# A nanobody against a Kineosporia recombinase family protein

The target was a recombinase family protein from unclassified Kineosporia, possibly a single domain of it.

Target sequence: MPTRQVFGYVNLPSQRTDVERDVATARREIATYAESEGYDLAGVFTDIDPTSQRGLDALKGAVRNGDVAAVIVPDMEQLTHLPCLLGADLPTAGRYVGAPVLPVHDS

Starting nanobody, numbered sequentially along the chain: DVQLVESGGGLVQAGGSLGLSCAASGTIASYYIMGWYRQAPGKQREMVATSSSGGSTYYADSAKGRFTISRDNAKNTVYLQMNSLKPEDTAVYYCNYEDFGVMGDSGDYWGQGTQVTVSS

The predicted pose of the binder on its target:
Amino acid sequence: MPTRQVFGYVNLPSQRTDVERDVATARREIATYAESEGYDLAGVFTDIDPTSQRGLDALKGAVRNGDVAAVIVPDMEQLTHLPCLLGADLPTAGRYVGAPVLPVHDS
Amino acid sequence: DVQLVESGGGLVQAGGSLGLSCAASGTIASYYIMGWYRQAPGKQREMVATSSSGGSTYYADSAKGRFTISRDNAKNTVYLQMNSLKPEDTAVYYCNYEDFGVMGDSGDYWGQGTQVTVSS
Repeated sequence: MPTRQVFGYVNLPSQRTDVERDVATARREIATYAESEGYDLAGVFTDIDPTSQRGLDALKGAVRNGDVAAVIVPDMEQLTHLPCLLGADLPTAGRYVGAPVLPVHDS
Repeated sequence: DVQLVESGGGLVQAGGSLGLSCAASGTIASYYIMGWYRQAPGKQREMVATSSSGGSTYYADSAKGRFTISRDNAKNTVYLQMNSLKPEDTAVYYCNYEDFGVMGDSGDYWGQGTQVTVSS
């Protein structure tokens, strides 16, 4: 039986005035997407400090440790702002993360 | 809203075992994720293990092979069995409940934390 386990990832810079609300909204969008597509969302990793990618590193570990069908992001800009993925397309982001990347919103 | 009651914790010698439990009560969603996070002094909180109401489980690298998360859906309770404990597992362990909420409700709840101390 193919896995339906997924993770989410959110990257929102801390310079925003409403970062807590924006993070909560993004997490809800990921959860709604996962439910509508029949995925089992096992967790959402978040980075809000522009000098840190601890959330992304934890996500890569989570994907490595599990049988993960995909990683859901609100949009590709969540990933393409990162120095390691600047300008990356979906296949490149997927190779970096270790699983296909599914954006809720096309950019 | 949701209340979390954590139990377990304590002092144990290296190589020993310890069990934690966390019961959720209140307005429990049909889909939610419960899990255990830990924070050692001077370090950031880190995920240890999660269990979704849909049946998925996940373990951080530090926990895989030694810790087991399990759940009792009837009681909305998760358990963390920690085996082969090491001094570096010393931390405050926090239960978390996440159902992602609706407008005006975050759906993200945390326990008070329970101390686990592993002596060498």

All structures and effects on binding here were computed predictions, not measurements.

## Across the CDR loops

The first mutant combined p.Ile33Met in CDR1 with p.Tyr58Arg in CDR2. Ile33 had rested against target Leu41 and Ala42, and Tyr58 against target Phe7 and Ala62. The predicted effect was strongly negative, and the starting design remained the incumbent. No reliable binding pose emerged. Both sites faced nonpolar residues, which may have suited a flexible methionine or a charged arginine poorly.

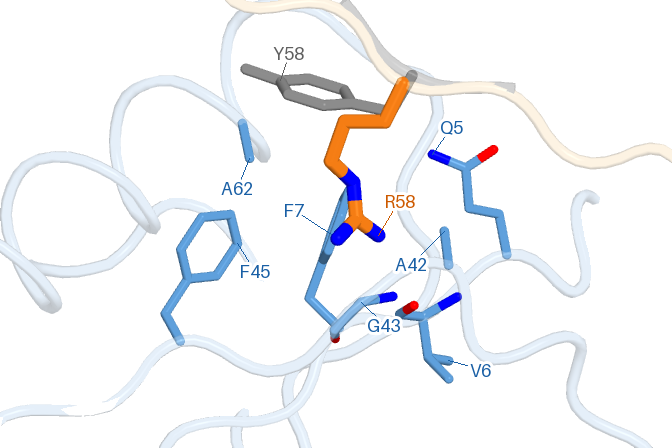
The p.Tyr58Arg site near target Phe7 and Ala62, with the old side chain gray, the new one orange and target residues blue. Throughout, dashed lines are the polar contacts of just the one model drawn; the text follows the consensus of the predictions, so the two can differ.

Next came p.Gly54Pro with p.Phe100Tyr. Gly54 had grazed target Asp40, while Phe100 of CDR3 lay against target Arg27, Ala31, Leu41 and Val44, its backbone hydrogen-bonded to target Arg28. This mutant was less likely to bind, by the model, and its placement was uncertain. Proline could have strained CDR2, or tyrosine's hydroxyl could have met a largely nonpolar surface.

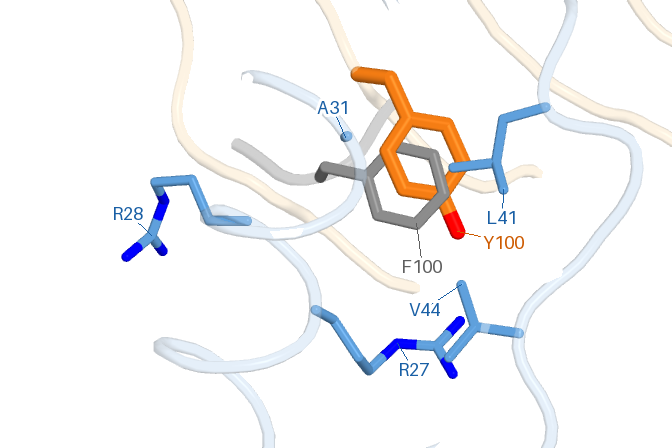
The p.Phe100Tyr site with target Arg27, Arg28, Ala31, Leu41 and Val44.

The substitutions p.Gly55Tyr and p.Met103Tyr replaced residues that only brushed target Asp40 and Arg28, respectively. The predicted effect was large and negative, with no dependable pose. Such faint contacts explained little, though CDR2 may have needed glycine's backbone freedom at position 55.

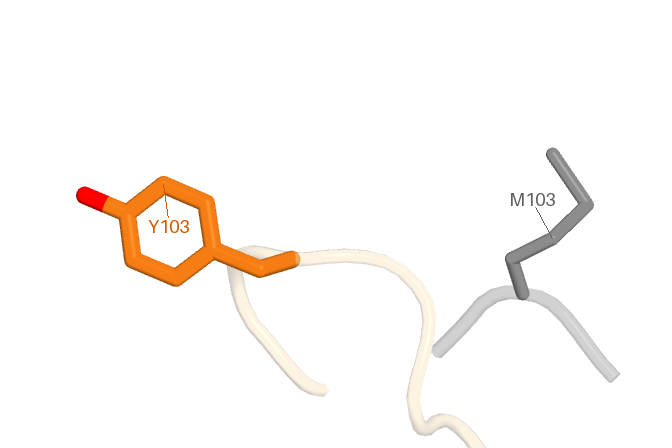
The p.Met103Tyr site, with no target residue near enough to draw.

## CDR2 and the surface around target Asp40

Ser56 had sat against target Gln5 and Asp40, hydrogen-bonding to the latter through side chain and backbone, and Thr57 had skimmed target Gln5. Pairing p.Ser56Arg with p.Thr57Asn made the nanobody much less likely to bind, by the model. The complex was unresolved. Arginine can complement aspartate, but these neighbouring changes together may have disturbed the loop.

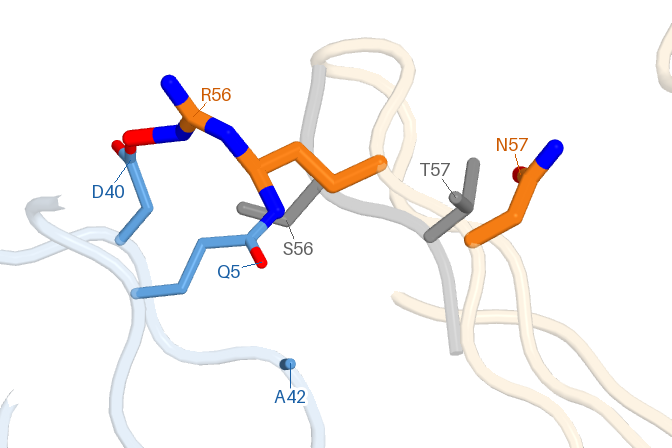
The p.Ser56Arg and p.Thr57Asn sites near target Gln5, Asp40 and Ala42.

Another mutant joined p.Thr57Asn to p.Ser52Thr, altering both the light touch on target Gln5 and a serine hydrogen-bonded to target Asp40. Its predicted effect was negative, and no trustworthy pose appeared. Threonine kept the hydroxyl, so its extra methyl group was a possible cause, as was the change at 57.

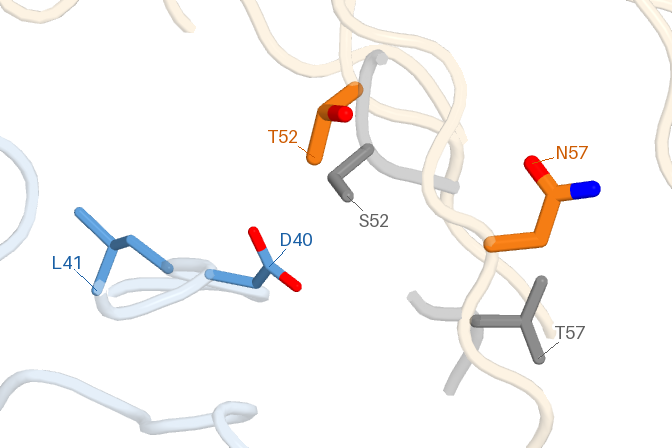
The p.Ser52Thr and p.Thr57Asn sites with target Asp40 and Leu41.

With p.Ile33Pro and p.Tyr58Phe, the residues covering target Leu41 and Ala42, and target Phe7 and Ala62, were changed again. By the model, binding became far less likely, and the nanobody found no settled position. Phenylalanine preserved the ring, making proline, which lacks a backbone NH, the likelier culprit, although neither was tested alone.

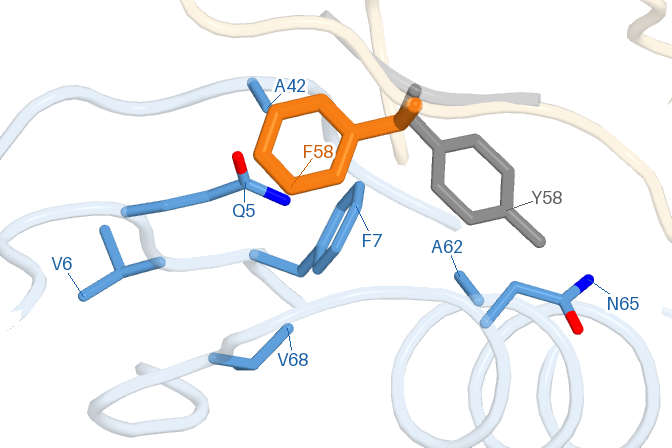
The p.Tyr58Phe site near target Gln5, Phe7, Ala42 and Ala62.

## The rim and the CDR3 contact patch

Neither Ser30 in CDR1 nor Gly107 in CDR3 had touched the target consistently. For p.Ser30Lys with p.Gly107Pro, the predicted effect was negative, and the pose was doubtful. The contacts offered no explanation; proline may have restricted the shape of CDR3.

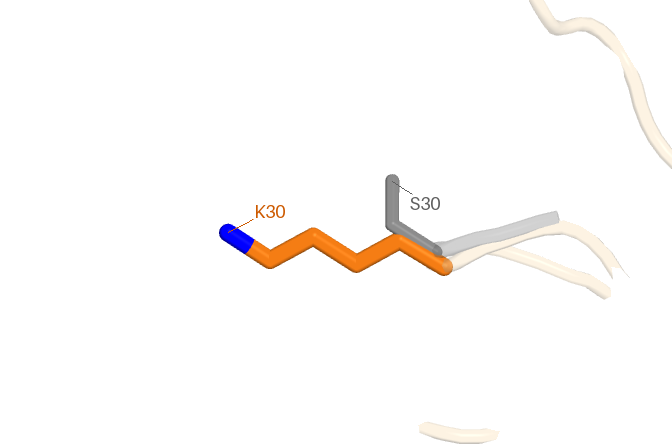
The p.Ser30Lys site, with no target residue close enough to show.

Combining p.Ser52Arg with p.Phe100Tyr changed a hydrogen-bond partner of target Asp40 and the ring lying on target Arg27, Ala31, Leu41 and Val44. The mutant was far less likely to bind, by the model, and could not be placed reliably. Despite its complementary charge, arginine may have been too large for position 52, though the tyrosine could have contributed.

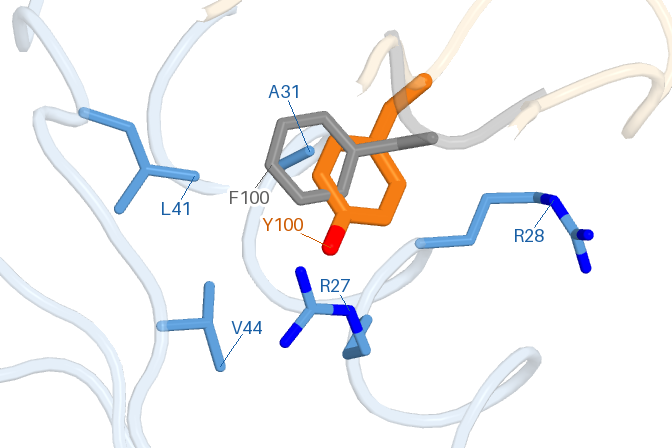
The p.Phe100Tyr site amid target Arg27, Ala31, Leu41 and Val44.

## CDR2 and CDR3 around target Asp40 and Arg28

Both serines that hydrogen-bonded to target Asp40 were replaced in the mutant carrying p.Ser52Thr and p.Ser56Arg. A strongly negative effect was predicted, without a credible pose. Enlarging both at once may have crowded the loop around the aspartate.

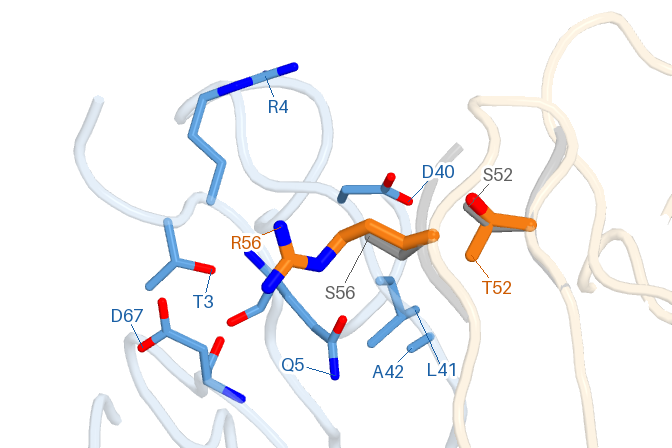
The p.Ser56Arg and p.Ser52Thr sites near target Gln5, Asp40, Leu41 and Ala42.

In CDR3, p.Gly101Tyr and p.Asp105Trp replaced two residues in marginal contact with target Arg28. The model made this mutant much less likely to bind and gave no clear arrangement. Aromatic rings can stack on arginine, but the added bulk, lost glycine flexibility or lost negative charge may have mattered more.

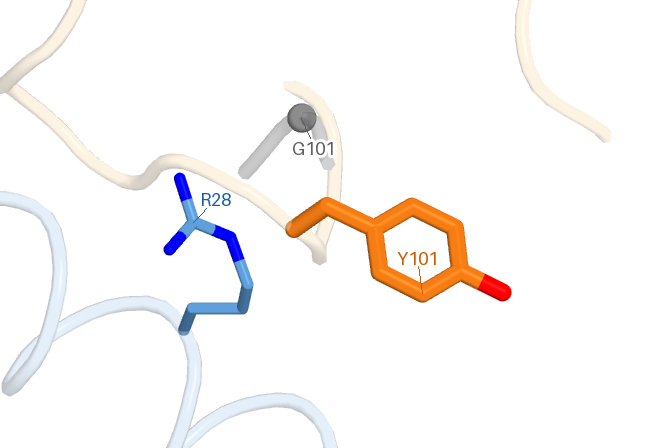
The p.Gly101Tyr site beside target Arg28.

The single substitution p.Ser52Val removed the hydroxyl that had bonded to target Asp40. Its predicted effect was strongly negative, with no reliable pose, so a change at 52 was enough by itself. Together with the threonine and arginine mutants, this suggested little room for anything larger than serine, particularly a nonpolar branch beside a carboxylate.

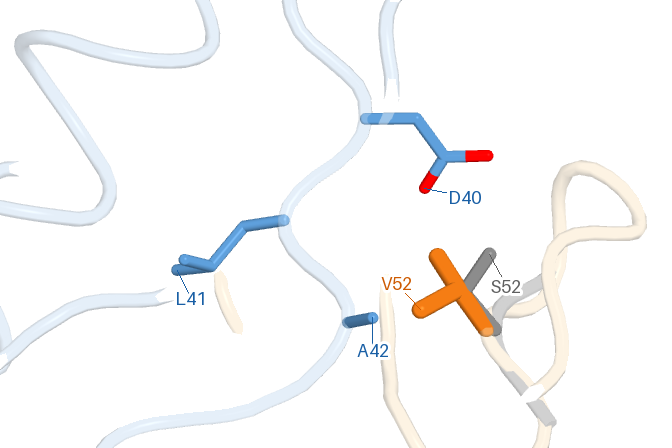
The p.Ser52Val site with target Asp40, Leu41 and Ala42.

The pair p.Tyr58Lys and p.Gly101Thr changed the ring on target Phe7 and Ala62 and the glycine just reaching target Arg28. Binding was far less likely, by the model, and the complex stayed ill-defined. Lysine probably covered the nonpolar patch poorly, while branched threonine may have constrained CDR3.

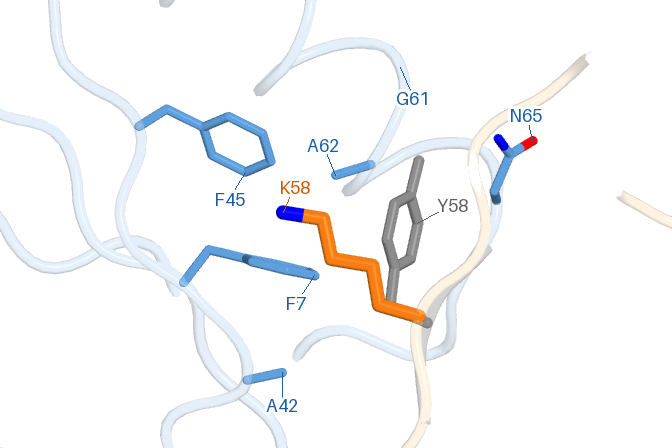
The p.Tyr58Lys site near target Phe7, Ala42, Phe45 and Ala62.

Tyr59 and Gly101 had made only glancing contact with target Asn65 and Arg28, respectively. With p.Tyr59Arg and p.Gly101Phe, the predicted effect was strongly negative and no pose was convincing. Every replacement of Gly101 had accompanied a large loss, hinting that the loop needed glycine, but each came with a second substitution.

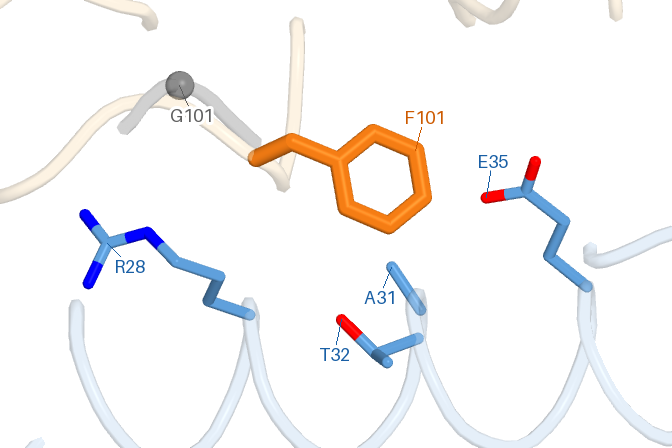
The p.Gly101Phe site near target Arg28, Ala31, Thr32 and Glu35.

Then p.Ser56Arg was combined with p.Val102His. Ser56 had contacted target Gln5 and hydrogen-bonded to target Asp40, whereas Val102 scarcely reached target Arg28. The predicted effect was positive, and this mutant became the incumbent.

Arg56 formed a salt bridge with target Asp40, and His102 leaned on target Arg28 and hydrogen-bonded to it. The pose shifted: the binder's Met47 gained target Phe7, and its Tyr58 gained target Gln5 and Ala42. Meanwhile its Tyr31 lost hydrogen bonds to target Asp40 and Leu41, and its Gln44 stopped packing on target Arg54. Since Arg56 had fared badly with other partners, its value seemed to depend on context, perhaps on the added hold from His102.

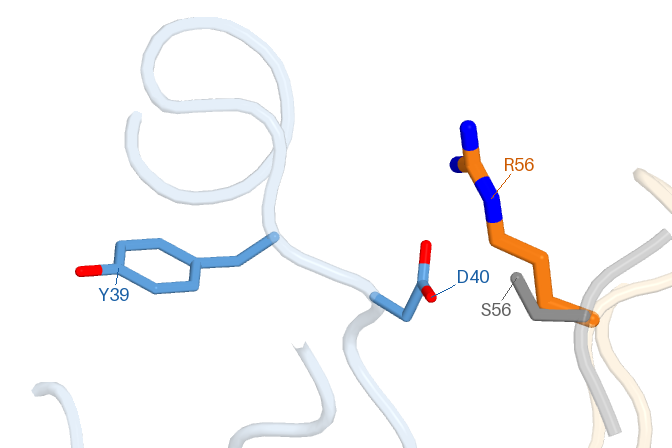
The p.Ser56Arg site with target Tyr39 and Asp40.

## Along CDR2, from target Phe7 to Asp40

In the new incumbent, Tyr58 lay against target Gln5, Phe7, Ala42 and Gly66 and hydrogen-bonded to the backbone of target Ala62; Asp105 only grazed target Glu20 and Ala24. The mutant with p.Tyr58Thr and p.Asp105Pro was much less likely to bind, by the model, and lacked a dependable pose. Threonine was probably too short to span the ring's patch, and proline may have distorted CDR3.

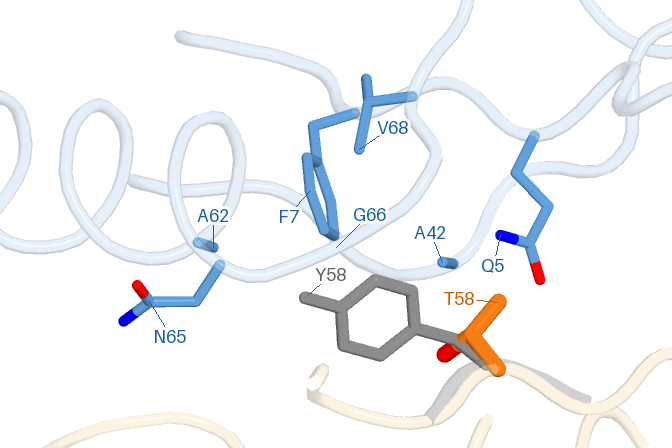
The p.Tyr58Thr site near target Gln5, Phe7, Ala42, Ala62 and Gly66.

On its own, p.Gly54His changed a residue that by then had no consistent target contact. The model rated the mutant more likely to bind, and it replaced the incumbent. His54 made no lasting contact either, but the binder's Thr57 gained a backbone hydrogen bond to target Gln5, and its Glu98 settled against target Gly43. The benefit looked indirect, perhaps through a loop shape that histidine allowed and the earlier proline did not.

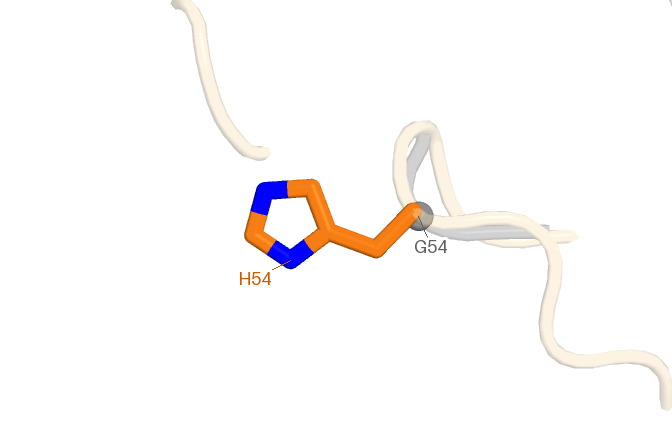
The p.Gly54His site, with no target residue within drawing range.

The substitutions p.Arg56Met and p.Phe100Leu removed the salt bridge to target Asp40 and the ring on target Arg27, Ala31, Leu41 and Val44. The predicted effect was negative and large, leaving the pose undetermined. Methionine offered no good polar partner for aspartate, and leucine less surface than phenylalanine; either could have been responsible.

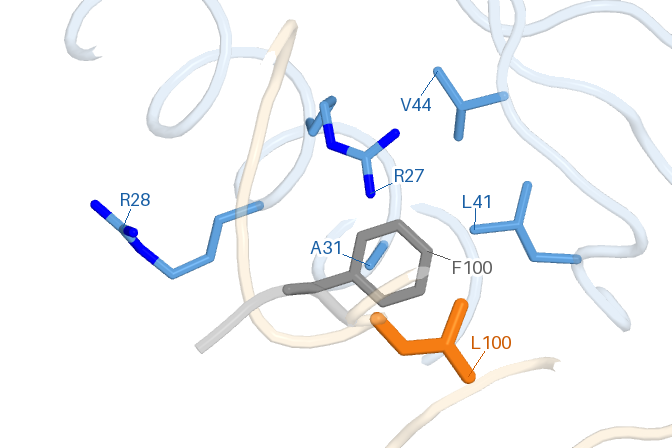
The p.Phe100Leu site with target Arg27, Ala31, Leu41 and Val44.

Another mutant paired p.Ser52Gly with the reversion p.Arg56Ser. In the incumbent, Ser52 no longer held a regular contact, while Arg56 was salt-bridged to target Asp40. The predicted effect was positive, and both substitutions were kept.

Gly52 lightly touched target Asp40 and Leu41, and Ser56 regained its packing on target Gln5 and its hydrogen bonds to target Asp40. The pose moved again, bringing the binder's Tyr31 against target Glu35 and into hydrogen bonds with the backbone of target Tyr39 and Leu41. The binder lost contacts between its Met47 and target Phe7 and between its Tyr58 and target Ala42, plus a backbone hydrogen bond from its Asp61 to target Asn65. Smaller residues plausibly let CDR2 close around the aspartate, though their contributions could not be separated.

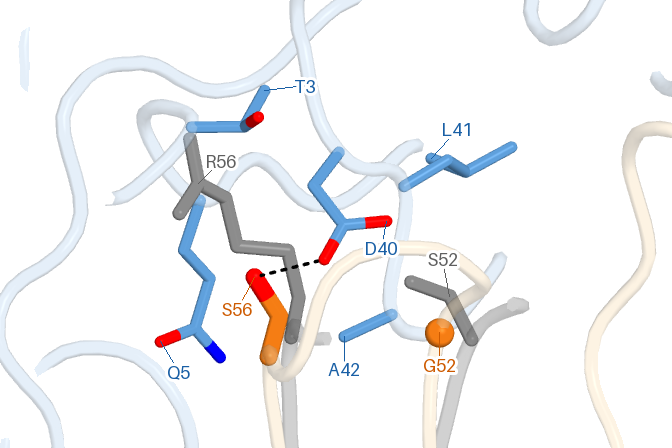
The p.Arg56Ser and p.Ser52Gly sites with target Thr3, Gln5, Asp40, Leu41 and Ala42.

## The whole interface

This mutant was the best overall, carrying p.Ser52Gly, p.Gly54His and p.Val102His relative to the start. By the model, it was far more likely to bind than the starting nanobody, and its interface was predicted with confidence.

Final sequence: DVQLVESGGGLVQAGGSLGLSCAASGTIASYYIMGWYRQAPGKQREMVATSGSHGSTYYADSAKGRFTISRDNAKNTVYLQMNSLKPEDTAVYYCNYEDFGHMGDSGDYWGQGTQVTVSS

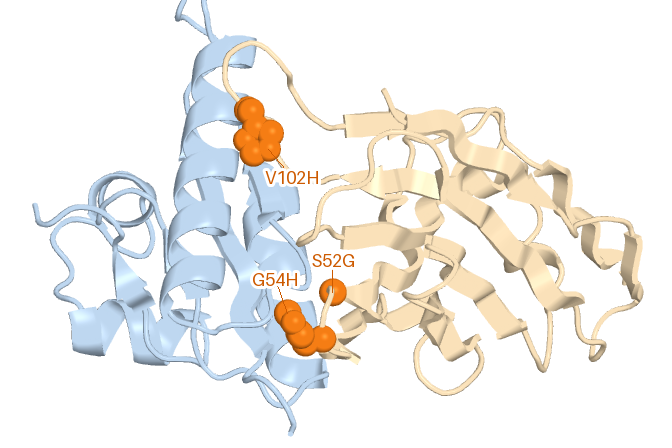
The final complex, with the target pale blue, the binder pale orange and side chains differing from the start as orange spheres.

The predictions favored a CDR2 fitted closely around target Asp40, which took hydrogen bonds from the backbone of binder residues 53 to 56 and from the Ser56 side chain. They favored glycine or serine at 52 and histidine at 54, which finally rested on target Thr3 and Asp40. Position 56 suited a polar partner: serine or, in one setting, arginine. His102 was retained, but had no established contact in the final pose.

Nonpolar packing came from the binder's Phe100 on the target patch spanning Arg27, Arg28, Ala31, Leu41 and Val44, its Tyr58 on target Phe7, Phe45 and Ala62, its Ile33 on target Leu41 and Ala42, and its Met47 on target Phe45. Polar support came from binder Tyr31 and Thr50 bonding to target backbone, binder Glu98 pairing with target Arg27, binder Gln44 with target Arg54, and binder Asp61 and Lys64 with target Asn65.

The clearest thing to avoid was a branched or bulky residue at 52. More tentatively, because the substitutions came in pairs, the predictions disfavored new prolines and replacements of the binder's Ile33, Gly55, Thr57, Tyr58, Phe100 or Gly101.